# Reading a minibinder's interface with ATP synthase subunit delta

Our starting design was a 66-residue minibinder that laid its third helix against a helical surface of ATP synthase subunit delta from Alphaproteobacteria.

The target: MTSATQGSTGLAERYATALFELAEADKALDEVAAELKQLQELIQASGDLQRLIRSPVISRADQCRAIEAILKHLGVRDLTRRFVGLVAHNRRLFALPIIIDAFSRRLARDRGETTAEVTSAKPLTSDQLASIAAALKQVDGTQVSLTTRTDPELLGGLVVKIGSRMIDSSLRTKLLRLSFAIKGIG

The starting binder: ESIFDRGPRVKEIIKDPEGKKLFEKFKKKVIKFAKKNGLSLDDKKVRLYFIFRRLSMLDEYEDKNQ

Folding the sequences together gives this model.
């Protein structure tokens, strides 16, 4: 592994698999997943947190101390706190976002859930997201986990990616009807 | 088959003499931890320690091999 970002996929899978095994044993998979998503959202919203996990000038000891304080404030369970502490202790805190992503993917696979990424020109409302999830569940037959992205460069409508597969014609038709119902203008 | 023989990349790592050295050190630390605390290898505390030490061993191996 030659680059921190390029080589991080294998690292992220190792850490995520370890956490999954422990959380499964504690019957706390959903709780750990929710806590990690909460932490990930905080990271995305905070330049200070992004600097904490990426900066080469912040010592490991300071990283450990700071992340521990943040996790204590968030009130996460002991397993989550100790796991993130280990990530920091092992000098892998920079990879925390991709570790969280890997954990979420592992959880979805374990439950037979289909992961779908929805890209839209403007942020989707919670009602729109619920409608998309329902339409996808009707076609796929399994619970669908949605990841959303906003791409202002998109000319209109929705782009839906389901796992690695292309959208079949029946799904496309239902999504088109949903697009009209959502009203792309506002 | 021992709990130590299972896990990601175990068979690959022990083929490399440096990897085998790290693996044996890891095994000794887990066994010592269990004995020190009067716990079986099936205990939840030992399992947590095992998984965390294995992660640290894997990181050390990767760092030495780039």
């Amino acid at each position: 592994m030659t680059s921190a970002t390029q080589g991080s996929t294998g690292l992220a899978e190792r850490y995520a698999t370890a956490l999954f095994e422990l959380a499964e044993a504690d019957k706390a998979l959903d709780e750990v997943a929710a806590e990690l998503k909460q932490l990930q959202e905080l990271i995305q919203a905070s330049g200070d947190l992004q600097r904490l996990i990426r900066s080469p000038v912040i010592s490991r000891a300071d990283q450990c101390r700071a992340i521990e304080a943040i996790l204590k404030h968030l009130g996460v369970r002991d397993l989550t706190r100790r796991f993130v502490g280990l990530v920091a202790h092992n000098r892998r805190l920079f990879a925390l976002p991709i570790i969280i992503d890997a954990f979420s993917r592992r959880l979805a696979r374990d439950r037979g859930e289909t992961t779908a990424e929805v890209t839209s020109a403007k942020p989707l409302t919670s009602d729109q997201l619920a409608s998309i999830a329902a339409a996808l569940k009707q076609v796929d037959g399994t619970q669908v986990s949605l990841t959303t992205r906003t791409d202002p460069e998109l000319l209109g409508g929705l782009v839906v990616k389901i796992g690695s597969r292309m959208i079949d014609s029946s799904l496309r038709t239902k999504l088109l009807r949903l697009s009209f119902a959502i009203k792309g203008i506002g | 088959e021992s709990i130590f023989d299972r896990g990601p990349r175990v068979k690959e790592i022990i083929k490399d003499p440096e990897g085998k050295k790290l693996f044996e050190k890891f095994k000794k630390k887990v066994i010592k931890f269990a004995k020190k605390n009067g716990l079986s290898l099936d205990d939840k505390k030992v399992r947590l320690y095992f998984i965390f030490r294995r992660l640290s061993m894997l990181d050390e191996y990767e760092d030495k091999n780039q």

On the binder, Leu48, Ile51, Phe52 and Leu55 formed a nonpolar strip over a target patch that included Tyr15, Ala18, Leu22, Phe83 and Leu86. Farther along, the binder's Asp59 and Asp63 faced a positively charged region formed by the target's Arg14 and Arg92.

All structures and binding effects here were computed, and would take experiments to confirm. Each trial made swaps in the best binder so far, which we will call the parent sequence.

## Trial 1. Leu55Val

After Leu55Val, the binder showed a predicted gain in affinity over the starting design. Valine, like leucine, rested against the target's Arg14, Tyr15 and Ala18, so the contacts did not explain the gain. This variant became the parent sequence.

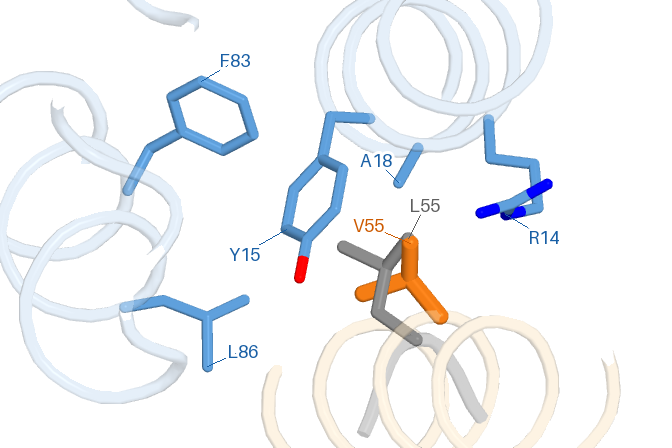
Leu55Val near target Arg14, Tyr15 and Ala18, with the old side chain gray, the new one orange and target residues blue. Dashes in these pictures mark polar contacts in a single prediction; only those that persist from model to model count as bonds in the text.

## Trial 2. Asp59Glu

The binder was altered by Asp59Glu, and its predicted grip loosened greatly. Aspartate had formed salt bridges with the target's Arg14 and Arg92 and a hydrogen bond to its Tyr15. The variant could not be placed reliably. Glutamate keeps the charge but adds a carbon, so reach probably mattered. The parent sequence stayed.

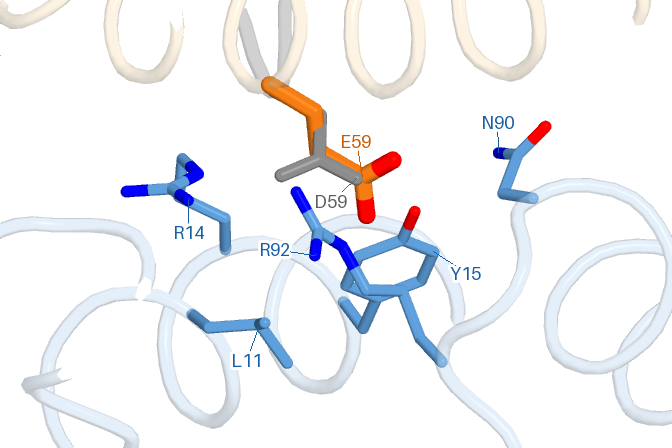
Asp59Glu laid onto the parent's pose, near target Arg14, Tyr15 and Arg92.

## Trial 3. Asp59Ala and Asn65Gly

The variant with Asp59Ala and Asn65Gly was predicted to bind far worse, and was dropped. No convincing arrangement emerged. Alanine lacked the carboxylate that had engaged the target's arginines, while glycine replaced a residue with no lasting contact but may have weakened the helix. Either swap could have contributed.

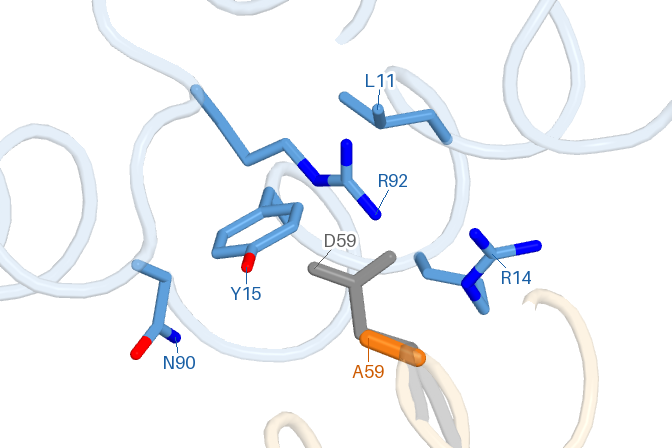
Asp59Ala overlaid on the parent's pose, beside target Arg14, Tyr15 and Arg92.

## Trial 4. Arg54Met, Glu62Trp and Asn65Glu

After Arg54Met, Glu62Trp and Asn65Glu, computed affinity fell steeply, and the binder's position became uncertain. Its Arg54 had paired with target Glu21, and its Glu62 had leaned on target Arg14. Losing those complementary charges may have hurt, though the swaps were not tested separately. None was kept.

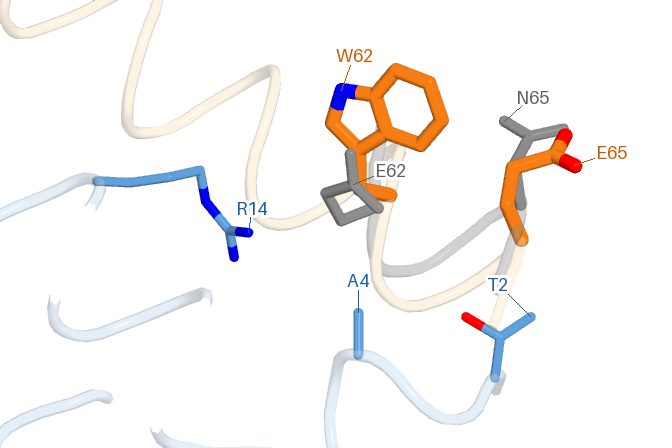
Glu62Trp and Asn65Glu laid onto the parent's pose, near target Thr2, Ala4 and Arg14.

## Trial 5. Val55Gln, Ser56Ala and Gln66His

The binder received Val55Gln, Ser56Ala and Gln66His, and its modelled hold became much looser, with no dependable placement. Glutamine brought a polar group into a packing position, and alanine could not supply serine's hydrogen bond to target Asn90. Both were plausible costs, whereas the binder's Gln66 had made no steady contact. The parent sequence stood.

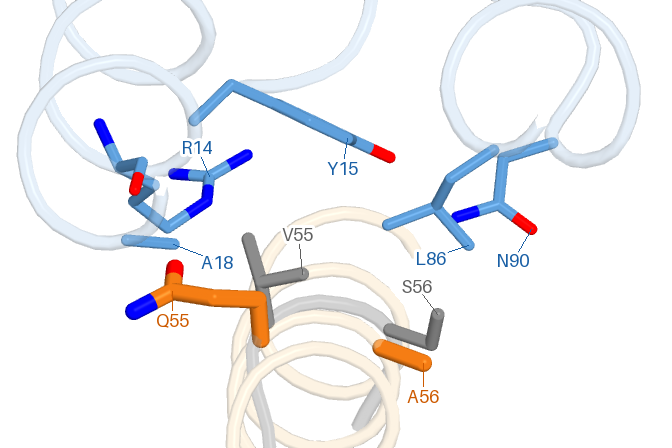
Val55Gln and Ser56Ala overlaid on the parent's pose, near target Tyr15, Ala18 and Asn90.

## Trial 6. Val55Ala and Lys64Leu

The variant carrying Val55Ala and Lys64Leu was expected to bind far worse, and was set aside. How it would sit was unclear. Alanine may have been too small to cover the target's Tyr15 and Ala18. The binder's Lys64 had no regular partner on the target, but its replacement could also have mattered.

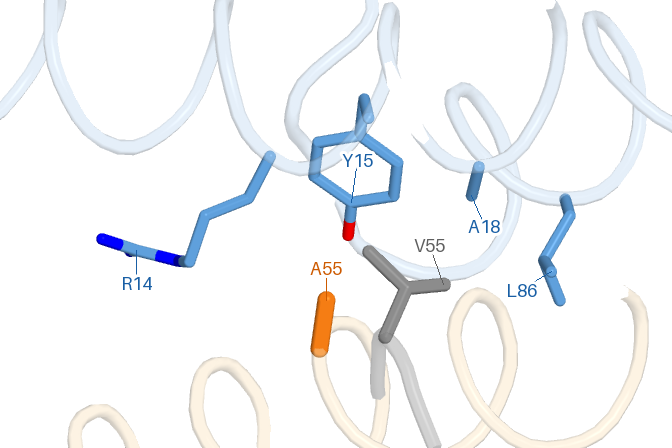
Val55Ala beside target Arg14, Tyr15, Ala18 and Leu86.

## Trial 7. Asp59Lys, Glu62Asp and Asp63Glu

After Asp59Lys, Glu62Asp and Asp63Glu, the binder showed a large predicted loss in affinity and no trustworthy fit. Lysine put a positive charge where aspartate had bridged the target's Arg14 and Arg92, suggesting repulsion. The other swaps resized acids that had touched those arginines, so we cannot blame lysine alone. All were discarded.

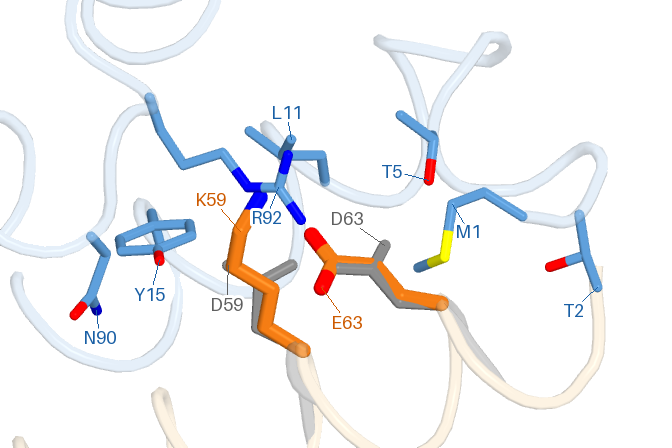
Asp59Lys and Asp63Glu laid onto the parent's pose, near target Tyr15, Asn90 and Arg92.

## Trial 8. Leu48Ile

The binder was changed by Leu48Ile, and its predicted grip stayed about as it was. Both side chains lay against target Leu22, which apparently tolerated either branching pattern. The parent sequence kept its leucine.

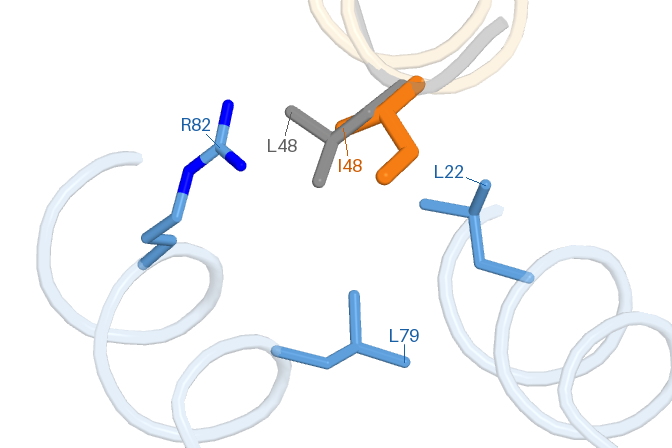
Leu48Ile near target Leu22, Leu79 and Arg82.

## Trial 9. Leu48Glu

The Leu48Glu variant was predicted to bind better. Glutamate preserved the packing against target Leu22 and added a salt bridge to target Arg82. Notice why that might suit the edge of a nonpolar patch: the side chain's carbons can pack while its tip reaches an opposite charge. Glu48 entered the parent sequence.

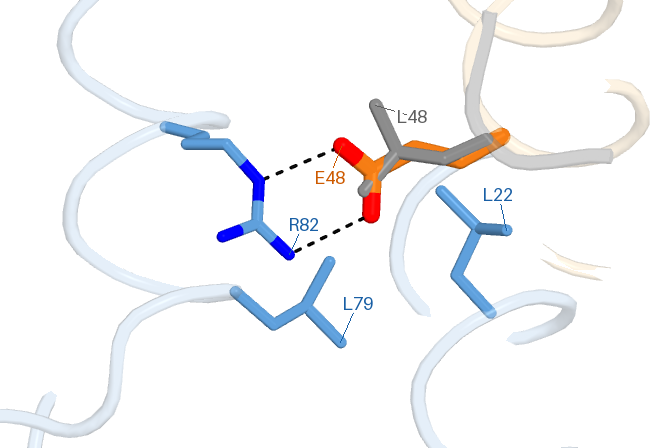
Leu48Glu beside target Leu22, Leu79 and Arg82.

## Trial 10. Asp59Ala

After Asp59Ala alone, computed affinity fell below that of the parent sequence. The salt bridges to target Arg14 and Arg92 vanished from this position, as did the contacts with target Tyr15, leaving a backbone hydrogen bond to Arg92. The binder's Glu62 gained a bridge to Arg14, apparently without making up the difference.

Aspartate stayed. The loss was milder than in trial 3, but that trial had both a different parent and an extra swap.

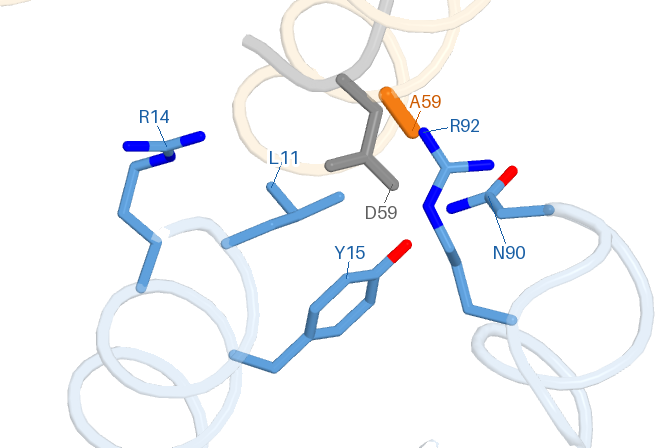
Asp59Ala near target Arg14, Tyr15 and Arg92.

## Trial 11. Ile51Tyr

The binder took on Ile51Tyr, and its modelled hold was essentially unchanged. Tyrosine kept the contact with target Leu22 and traded Ala18 for Glu21, while the binder's Arg47 settled against target Ala25. These shifts may have balanced out. The swap was not carried forward.

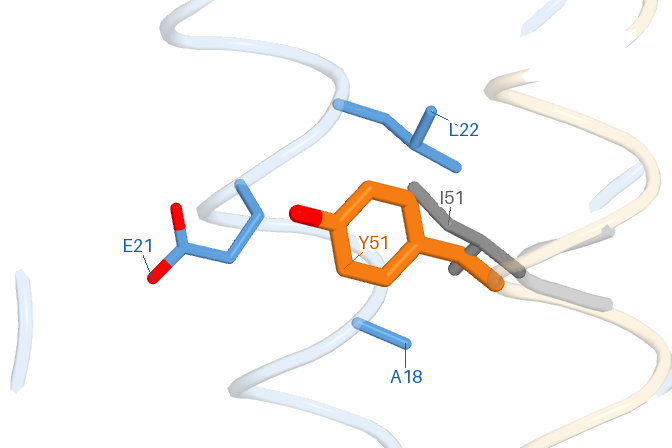
Ile51Tyr beside target Ala18, Glu21 and Leu22.

## Trial 12. Arg9Ala and Val55Leu

The variant with Arg9Ala and Val55Leu was predicted to bind better, and became the parent sequence. Alanine, in the binder's first helix, removed a positive charge close to target Arg14. Valine had by now been touching only target Tyr15, whereas leucine also reached Arg14, Ala18 and Leu86.

Elsewhere, binder Glu62 gained bridges to target Arg14 and Arg92, and binder Ile51 met target Glu21, which lost its bridge to binder Arg54. Reduced repulsion and fuller packing were both possible causes. Remember, though, that valine had outranked leucine in trial 1, so we cannot assume leucine helped.

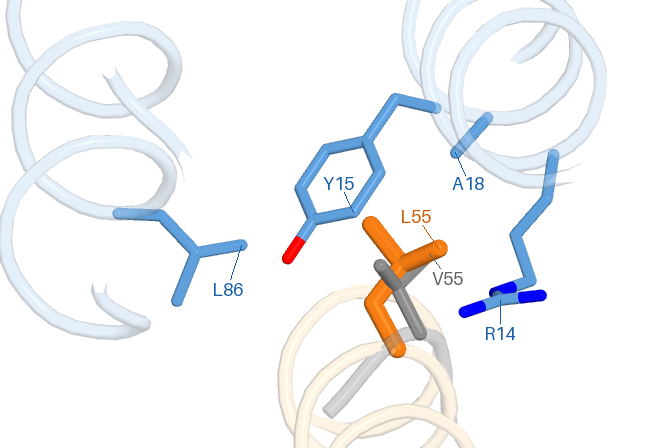
Val55Leu near target Arg14, Tyr15, Ala18 and Leu86.

## Trial 13. Lys44Pro

After Lys44Pro, predicted affinity was about level with the parent sequence. Lysine's salt bridge to target Asp26 disappeared, and proline found no lasting partner, suggesting that this outlying bridge contributed little. Lysine was retained.

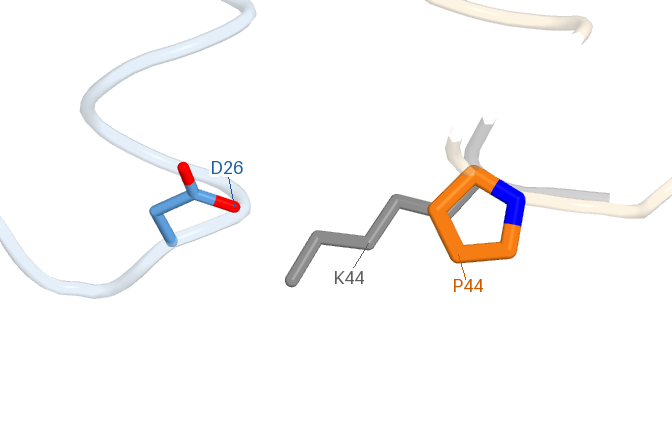
Lys44Pro near target Asp26.

## Trial 14. Arg47Val and Leu55Phe

The binder was altered by Arg47Val and Leu55Phe, and its computed grip weakened sharply, leaving no reliable bound structure. Its Arg47 had only grazed target Glu21, while its Leu55 had nestled among target Arg14, Tyr15, Ala18 and Leu86. Crowding by the ring was a reasonable but unproven explanation. Neither swap was kept.

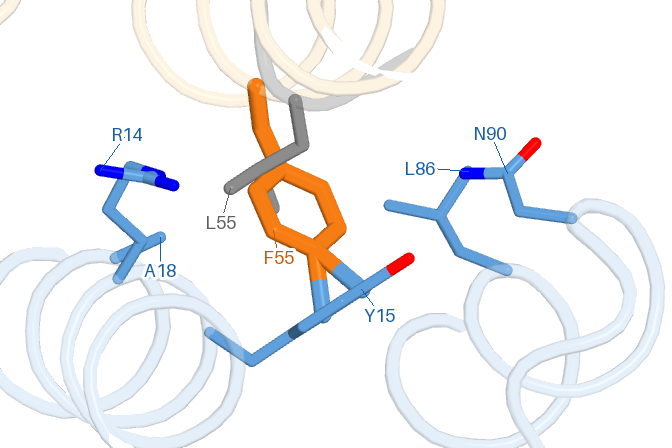
Leu55Phe near target Arg14, Tyr15, Ala18 and Leu86.

## Trial 15. Ile13Val, Ile51Phe and Glu62Asp

The variant combining Ile13Val, Ile51Phe and Glu62Asp was expected to bind better. Binder position 13 had no steady contact before or after. Phenylalanine covered target Ala18, Glu21 and Leu22, as isoleucine had, and aspartate kept the bridge to target Arg14 but lost the one to Arg92. The ring may have packed more fully, but the contacts did not settle the cause. All three swaps joined the parent sequence.

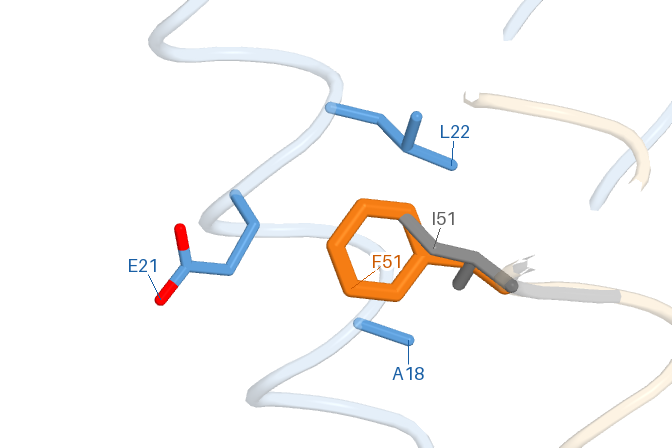
Ile51Phe beside target Ala18, Glu21 and Leu22.

## Trial 16. Phe51Ile and Phe52Tyr

After Phe51Ile and Phe52Tyr, the binder showed a loss in predicted affinity. Isoleucine gave up the contact with target Glu21. Tyrosine still lay against target Leu22, Arg82, Phe83 and Leu86, and added a hydrogen bond to the Phe83 backbone. Reduced packing, or the cost of burying a hydroxyl, may have outweighed that bond. The parent sequence stayed.

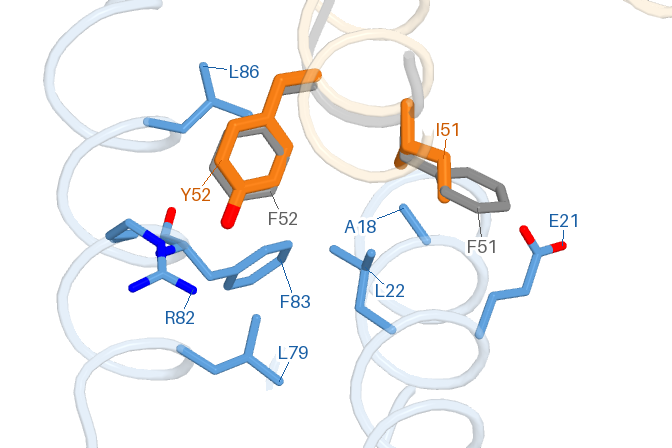
Phe51Ile and Phe52Tyr near target Glu21, Leu22, Arg82, Phe83 and Leu86.

## What the target wanted

The best design came from trial 15. It carried Arg9Ala, Ile13Val, Leu48Glu, Ile51Phe and Glu62Asp, with position 55 back at leucine. It was predicted to bind far better than the start, through a confidently modelled interface.

Its sequence: ESIFDRGPAVKEVIKDPEGKKLFEKFKKKVIKFAKKNGLSLDDKKVREYFFFRRLSMLDEYDDKNQ

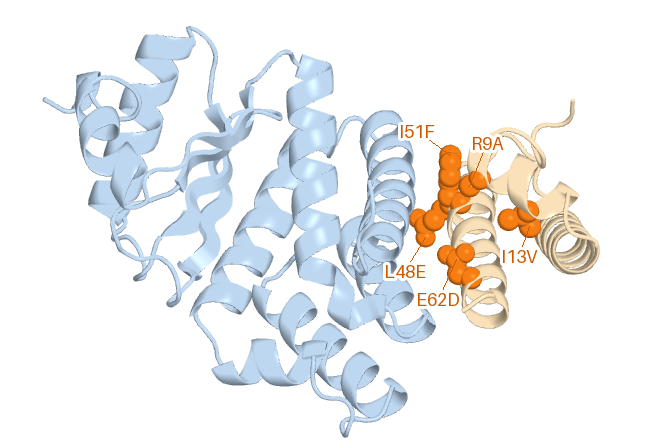
The final complex, with the target pale blue, the binder pale orange and side chains that differ from the start as orange spheres.

The predictions favored a nonpolar core on the binder's third helix: phenylalanines at 51 and 52 around target Leu22, and a medium aliphatic side chain, leucine or valine, at 55 against target Tyr15.

Around that core, they favored acids facing the target's arginines. The binder's Glu48 reached Arg82, its Asp62 met Arg14, and its Asp63 met Arg92. Binder Asp59 engaged Arg14, Arg92 and Tyr15 together, and every variant replacing it fared worse. Nearby, binder Ser56 kept its hydrogen bond to target Asn90.

Above all, the predictions argued against changing the length or charge of Asp59. More tentatively, since these swaps came in combinations, they disfavored a tiny, polar or aromatic residue at binder position 55, tyrosine at 52, and positive charge near the target's Arg14.